The starting design is a 70-residue minibinder with both helices and strands, and the predictions cannot place it reliably on its target, the endospore appendages core domain-containing protein of Halobacillus yeomjeoni.

Target sequence: MSSCSANGSSDICGNFRLPCNSGLIDIFNIVGNKKKATGSITIFFDTGCSDHLQIVIEDSKNCQLVFTVNEGSTRTLVVDDFVKIQLSCPHCSNLKPCVGKYCLDYKLKAIKKEYYY

Starting binder sequence: SRIEEELRKIAEELGYDYDNLTFKEAYLVGEEFEIRNPDMDVILFQADGYLWLQVEEDGRVLYRRRFPLQ

Co-folded model of the target and the binder:
Amino acid sequence: MSSCSANGSSDICGNFRLPCNSGLIDIFNIVGNKKKATGSITIFFDTGCSDHLQIVIEDSKNCQLVFTVNEGSTRTLVVDDFVKIQLSCPHCSNLKPCVGKYCLDYKLKAIKKEYYY
Amino acid sequence: SRIEEELRKIAEELGYDYDNLTFKEAYLVGEEFEIRNPDMDVILFQADGYLWLQVEEDGRVLYRRRFPLQ
């Protein structure tokens, strides 16, 4: 494991390989309900059966935002509040799996538990 | 590391095998660790086909370990 980042950021990288016409597949999911992340999400969509990959980001309030990344391209999203990242490989023209890489550079924050409205 | 030693001790006290923690067990071990070490945070997350357990202090990662998803 590498040393801490200069700003206390954490990072994790991984690969994805999604069946063509997949539903949403989790690539990052914080366990529990006490922490959330803020930072950058980088997705590289290498190749697949679709010209785009769907990215679904869920925040600590269970709201979802949807983004896309084109085949052969990389997209970096700066997100203030996320607890789950999912990818989907929508069907297009063949059965080739959607493959690529992702990296997350983030900090943990506590979820404010207040009884305010 | 001293963090791993304490995490293993906590898991043993709770009756868990630290090397093969489930999500729920890892969460409970992490909760107890945070109680004993209030200046540190434990994050548990799923990524890249693994369960990850990470310990931070002042935003610095001090310890990170992964476990296979069952």

Every structure and outcome here is computed, and none has been checked by experiment.

If I introduce D48V, in a binder loop, does predicted binding go down? Yes, it drops. Valine replaces a charged, hydrogen-bonding side chain with a greasy one, but neither design docks reliably, so no contact explains the loss.

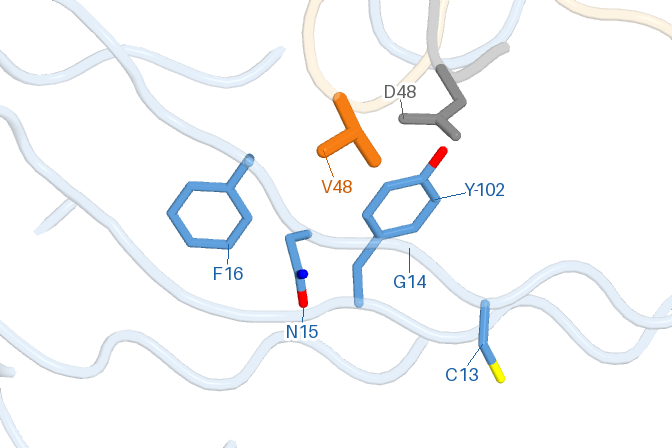
D48V near target Gly14, Asn15 and Tyr102, with the old side chain gray, the new one orange and target residues blue. Here and below, any dashes link polar atoms that lie close in one sampled model; the text follows the consensus of the predictions, so the two can differ.

How should A47I+R60I+R64Y rank against the starting design? Below it, in the prediction. The binder's first strand gains bulk and its third loses positive charge. With no trustworthy pose, we cannot blame any one mutation.

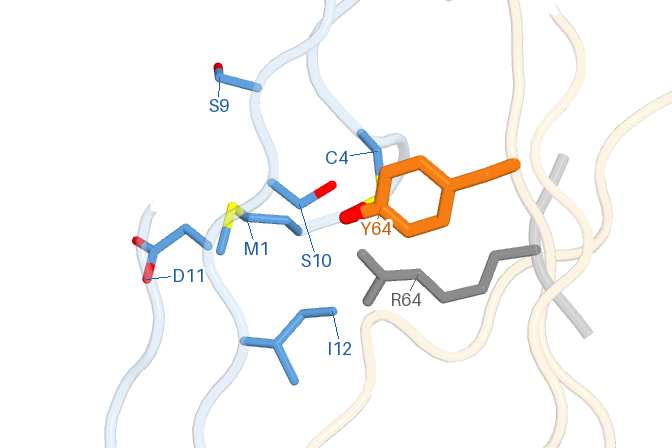
R64Y with target Ser10, Asp11 and Ile12.

Suppose I claim that D48Y binds better than the start. Do you agree? You should disagree, as it is predicted to bind worse. An aromatic ring, like valine, is a poor substitute for this aspartate, and the binder's placement remains uncertain.

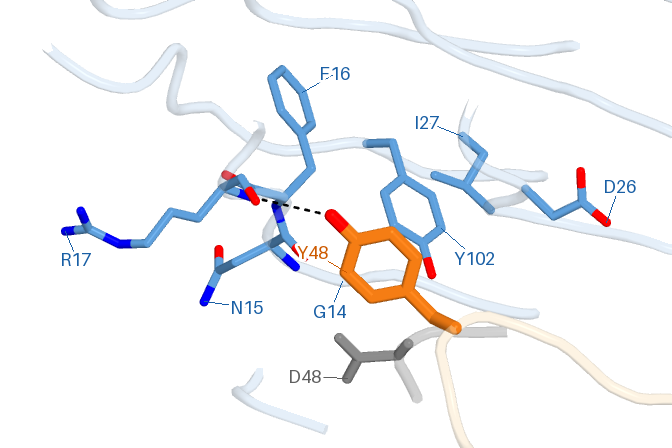
D48Y with target Asn15, Phe16 and Tyr102.

So if I put V42D into the first strand, does modelled binding fall? Yes, it falls. Aspartate generally suits a strand less well than valine, which may matter, though there is no dependable interface to inspect.

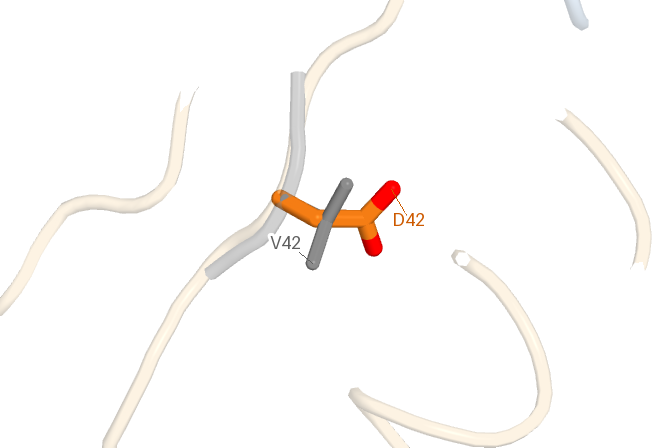
V42D, with no target residue near enough to draw.

Where should the loop mutant D58Q rank against the start? About level in predicted binding. Exchanging the acid for a neutral amide leaves the docking unresolved, and we keep the starting design.

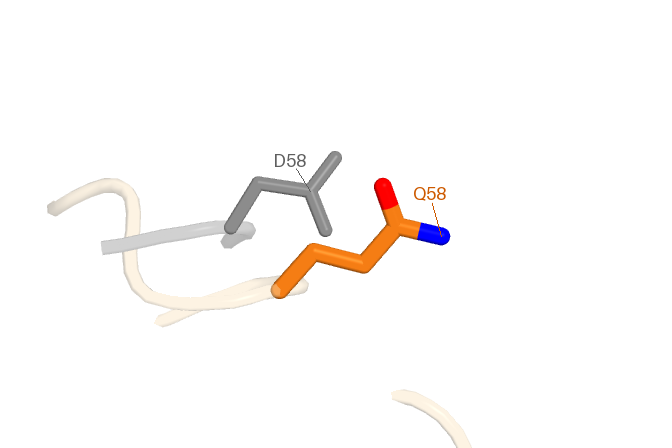
D58Q, with no target residue near enough to draw.

Would you agree that R64L makes a better binder? The prediction disagrees, ranking it worse. A charged side chain on the third strand becomes hydrophobic, and again there is no settled pose to tell us why that hurts.

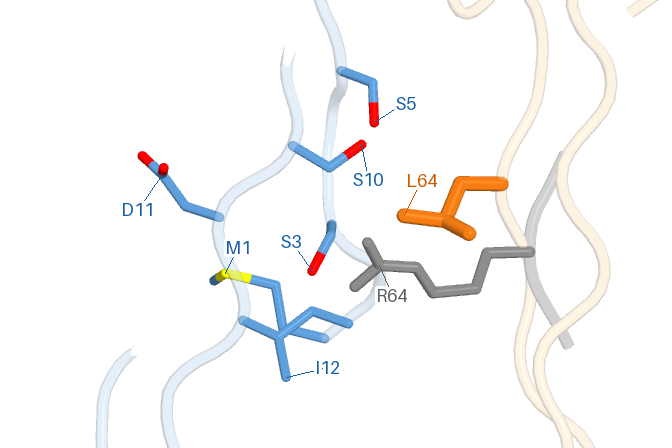
R64L with target Ser10, Asp11 and Ile12.

If I introduce F45E, does computed binding weaken? Yes, it does. The first strand trades an aromatic ring for a charge, perhaps losing useful hydrophobic surface, but neither pose is certain enough to say.

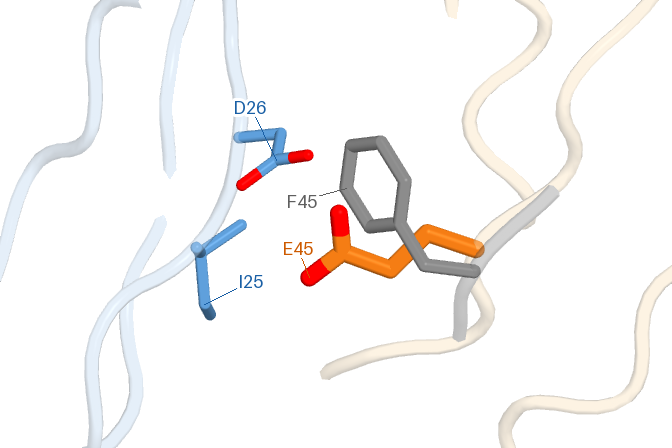
F45E with target Ile25 and Asp26, the old binder laid onto the new pose.

How should A47P rank against the start? Far above it in predicted binding. The binder now has a well-defined pose, with Pro47, on its first strand, resting against target Met1, Gly14 and Tyr102. Proline restricts the backbone, which may help position the neighbouring loop in this particular sequence. This becomes the best design so far.

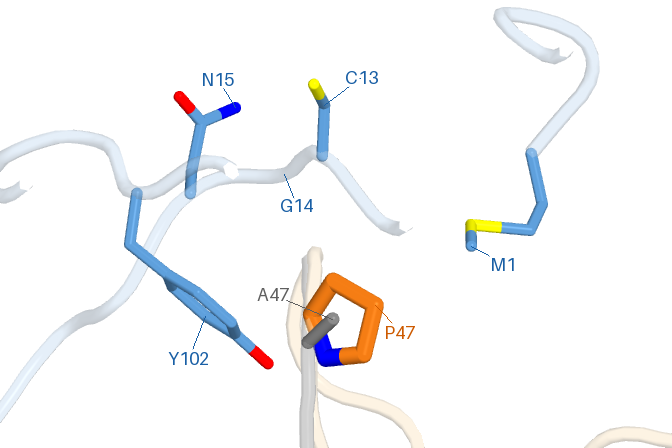
A47P with target Met1, Gly14 and Tyr102, the old binder laid onto the new pose.

I claim that adding F23Q+E34Q+I43V improves on that design. Agree or disagree? Agree, it is predicted to bind better, and all three mutations are carried forward. On the binder's second helix, Phe23 lay against target Asn29, whereas Gln23 hydrogen-bonds to target Asp26. Binder Glu34 leaned on target Val31 and Lys34, which Gln34 only grazes. On the first strand, the smaller Val43 keeps target Phe28 as a partner and exchanges Leu108 for Ile30.

Elsewhere, binder Phe45 now meets target Phe28, and binder Gln46 pairs its backbone with target Ile27. Binder Glu31 loses its contact with target Val31, and binder Pro38 its hydrogen bond to target Lys34. Closer strand pairing may outweigh these losses, but no single mutation can take the credit.

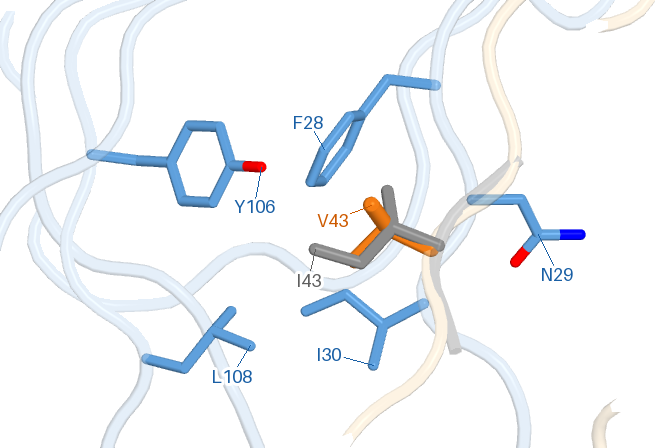
I43V with target Phe28, Ile30 and Leu108.

If I now introduce Q46S, does predicted binding go down? No, it holds roughly steady. Like glutamine, serine hydrogen-bonds to the backbone of target Asp26 and pairs backbone to backbone with target Ile27. The extra length seems to matter little, and Gln46 stays.

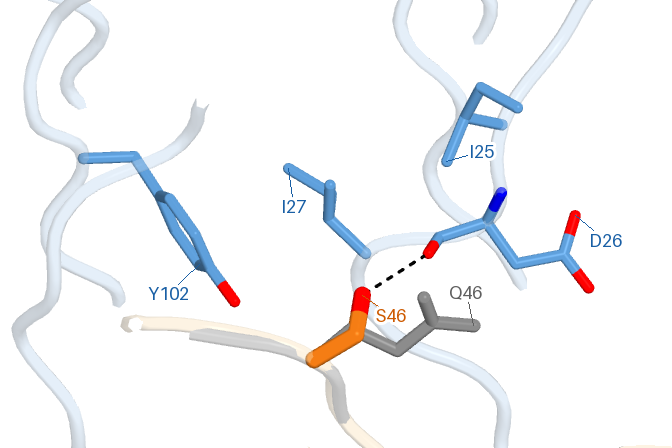
Q46S with target Asp26, Ile27 and Tyr102.

Where does Q34H+D48E+R64D belong relative to the best design so far? Far below it, by prediction, and the defined pose is gone. Binder Gln34 and Arg64 only brushed the target, whereas Asp48 held target Asn15 through backbone and side-chain hydrogen bonds. Glutamate may be too long for that arrangement, although the binder's new Asp64 could also repel target Asp11.

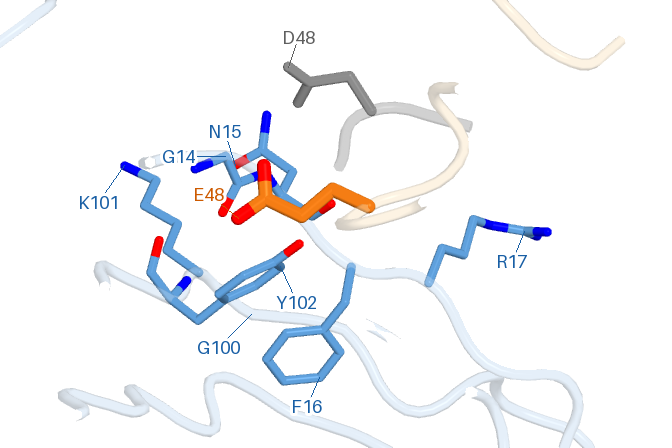
D48E with target Asn15, Arg17 and Tyr102, the mutant laid onto the earlier design's pose.

Say that R8K+Q23V+V61L beats the best design so far. Would you agree? Disagree, for its predicted binding is far worse and it no longer docks reliably. Valine cannot make the hydrogen bond from binder Gln23 to target Asp26. Binder Arg8 and Val61 had no lasting target contacts, but their replacements could affect the fold, so the cause remains open.

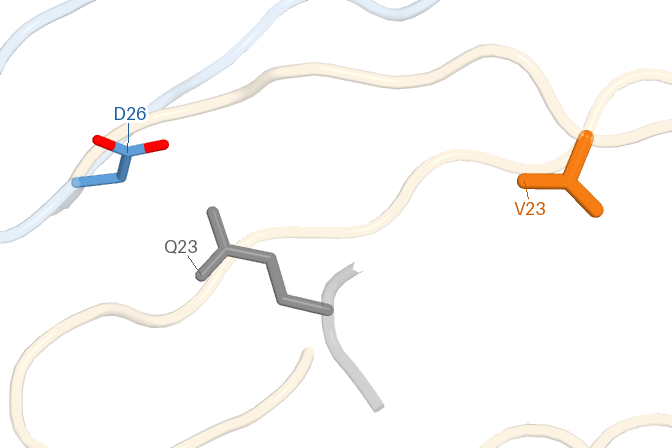
Q23V with target Asp26, the mutant laid onto the earlier design's pose.

If I introduce P47A, restoring the original residue, does modelled binding go down? No, it goes up, and this becomes the best design so far. Proline touched target Gly14 and Tyr102; alanine keeps only Gly14, and binder Gln23 loses its hydrogen bond to target Asp26. These contacts do not explain the gain. Perhaps, with the other three mutations present, proline's rigidity is no longer needed and alanine fits the strand more comfortably.

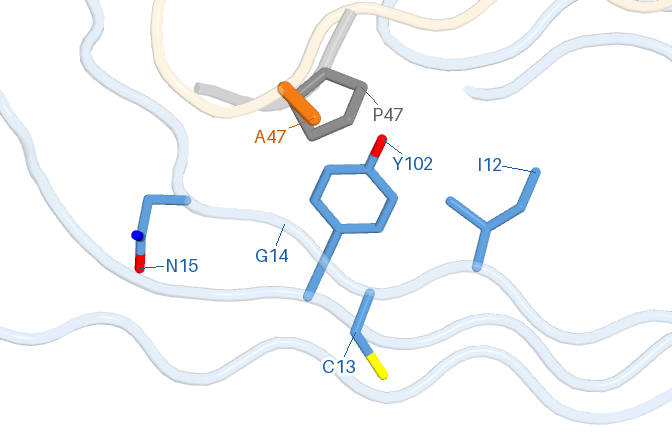
P47A with target Gly14 and Tyr102.

How should V42L+V43T+A47H rank against this new reference? Far below it in predicted binding. Binder Leu42 retains the backbone pairing and packing with target Val31. Binder Thr43 still meets target Phe28 and Ile30, but brings a hydroxyl to that oily patch. Binder His47 keeps target Gly14 and adds a hydrogen bond to the backbone of target Cys13. Meanwhile, binder Asp48 loses its bonds to the backbone of target Asn15, and binder Glu56 its bond to target Tyr106. Histidine's bulk may displace the loop, though the mutations are not tested separately.

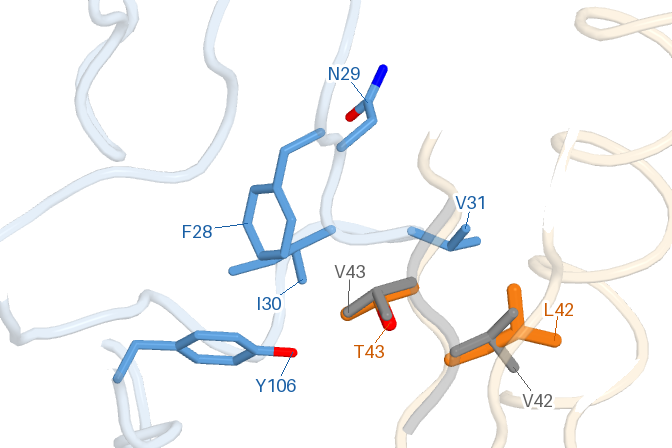
V43T and V42L with target Phe28, Ile30 and Val31.

My claim is that D58K improves binding. Agree or disagree? Disagree, since it is predicted to be far worse. Binder Asp58 only skims target Gly8, and lysine finds no steady partner. So small a contact hardly explains so large a loss. Neutral glutamine was tolerated here, albeit in the starting design, so the positive charge may be the trouble.

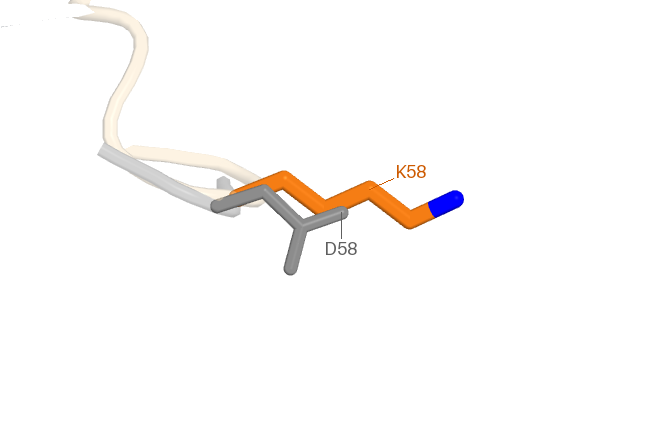
D58K, the old binder laid onto the new pose, with no target residue near enough to draw.

So if I introduce D48S, does computed binding drop? Yes, steeply. The hydrogen bonds to target Asn15 vanish, and the binder sits differently, with the backbone of its Ser48 bonded to target Tyr102. This lone mutation suggests that aspartate's shape and charge help anchor the pose, consistent with the earlier losses for valine and tyrosine.

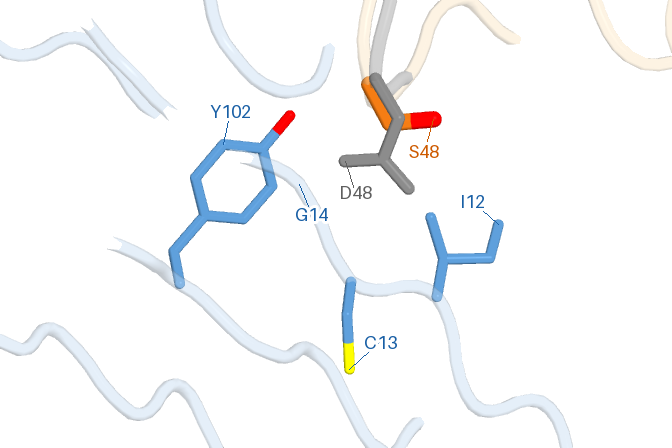
D48S with target Gly14 and Tyr102, the old binder laid onto the new pose.

Where would you rank F45L+D48Q+D58H against the best design so far? The prediction puts it far below, in a shifted pose. Binder Phe45 touched target Ile12 and Phe28, while leucine touches Phe28 and Ile30. Binder Gln48 leaves target Asn15 for Ile12 and the backbone of Cys13, and binder His58 loses the faint contact with target Gly8.

New contacts form, including a salt bridge from binder Glu31 to target Lys34, but binder Tyr27 lets go of target Val31 and Gly32, and binder Asp41 of target Leu108. Losing the binder's Asp48 is a plausible cause, though the other mutations may contribute.

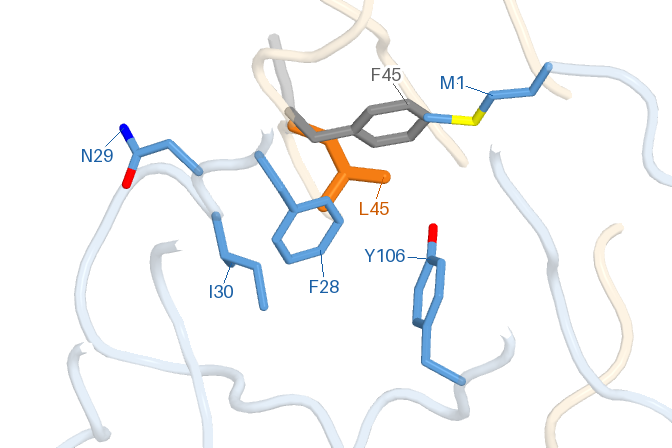
F45L with target Phe28 and Ile30, the old binder laid onto the new pose.

The best design overall is therefore the one left by P47A, which differs from the start by F23Q+E34Q+I43V. It has a confidently modelled interface and is predicted to bind far better than the start.

Final binder sequence: SRIEEELRKIAEELGYDYDNLTQKEAYLVGEEFQIRNPDMDVVLFQADGYLWLQVEEDGRVLYRRRFPLQ

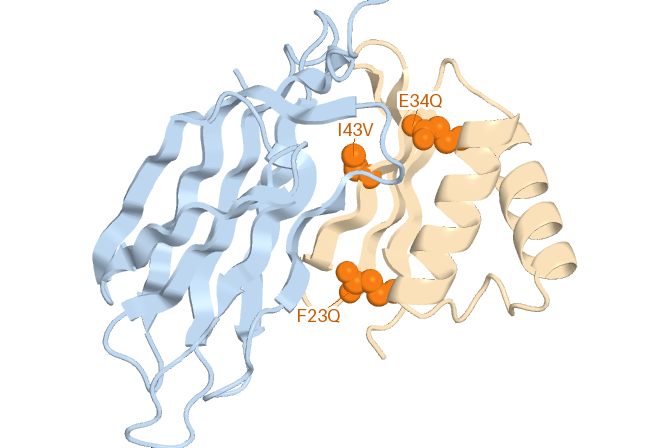
The whole final complex, with the target pale blue, the binder pale orange and the side chains that differ from the start as orange spheres.

What, then, does this target want? The predictions favor a binder strand that pairs with its own, the backbones of binder Val42, Leu44 and Gln46 bonding to target Val31, Asn29 and Ile27. They favor hydrophobic side chains along that strand, with binder Val43 and Phe45 covering target Phe28, Ile30 and Ile12. Binder position 46 accepts glutamine or serine, position 47 suits a compact residue against target Gly14, and position 48 prefers aspartate facing target Asn15.

Around this core, binder Tyr27 rests on target Val31, binder Asp41 forms a salt bridge with target Lys35, and binder Gln54 and Glu56 hydrogen-bond to target Tyr106, although no mutant tests these positions. The predictions argue against replacing the binder's Asp48, putting acids at 42 or 45, or placing lysine at 58. They also favor revisiting earlier gains, since proline at 47 helps in one sequence and alanine does better in another.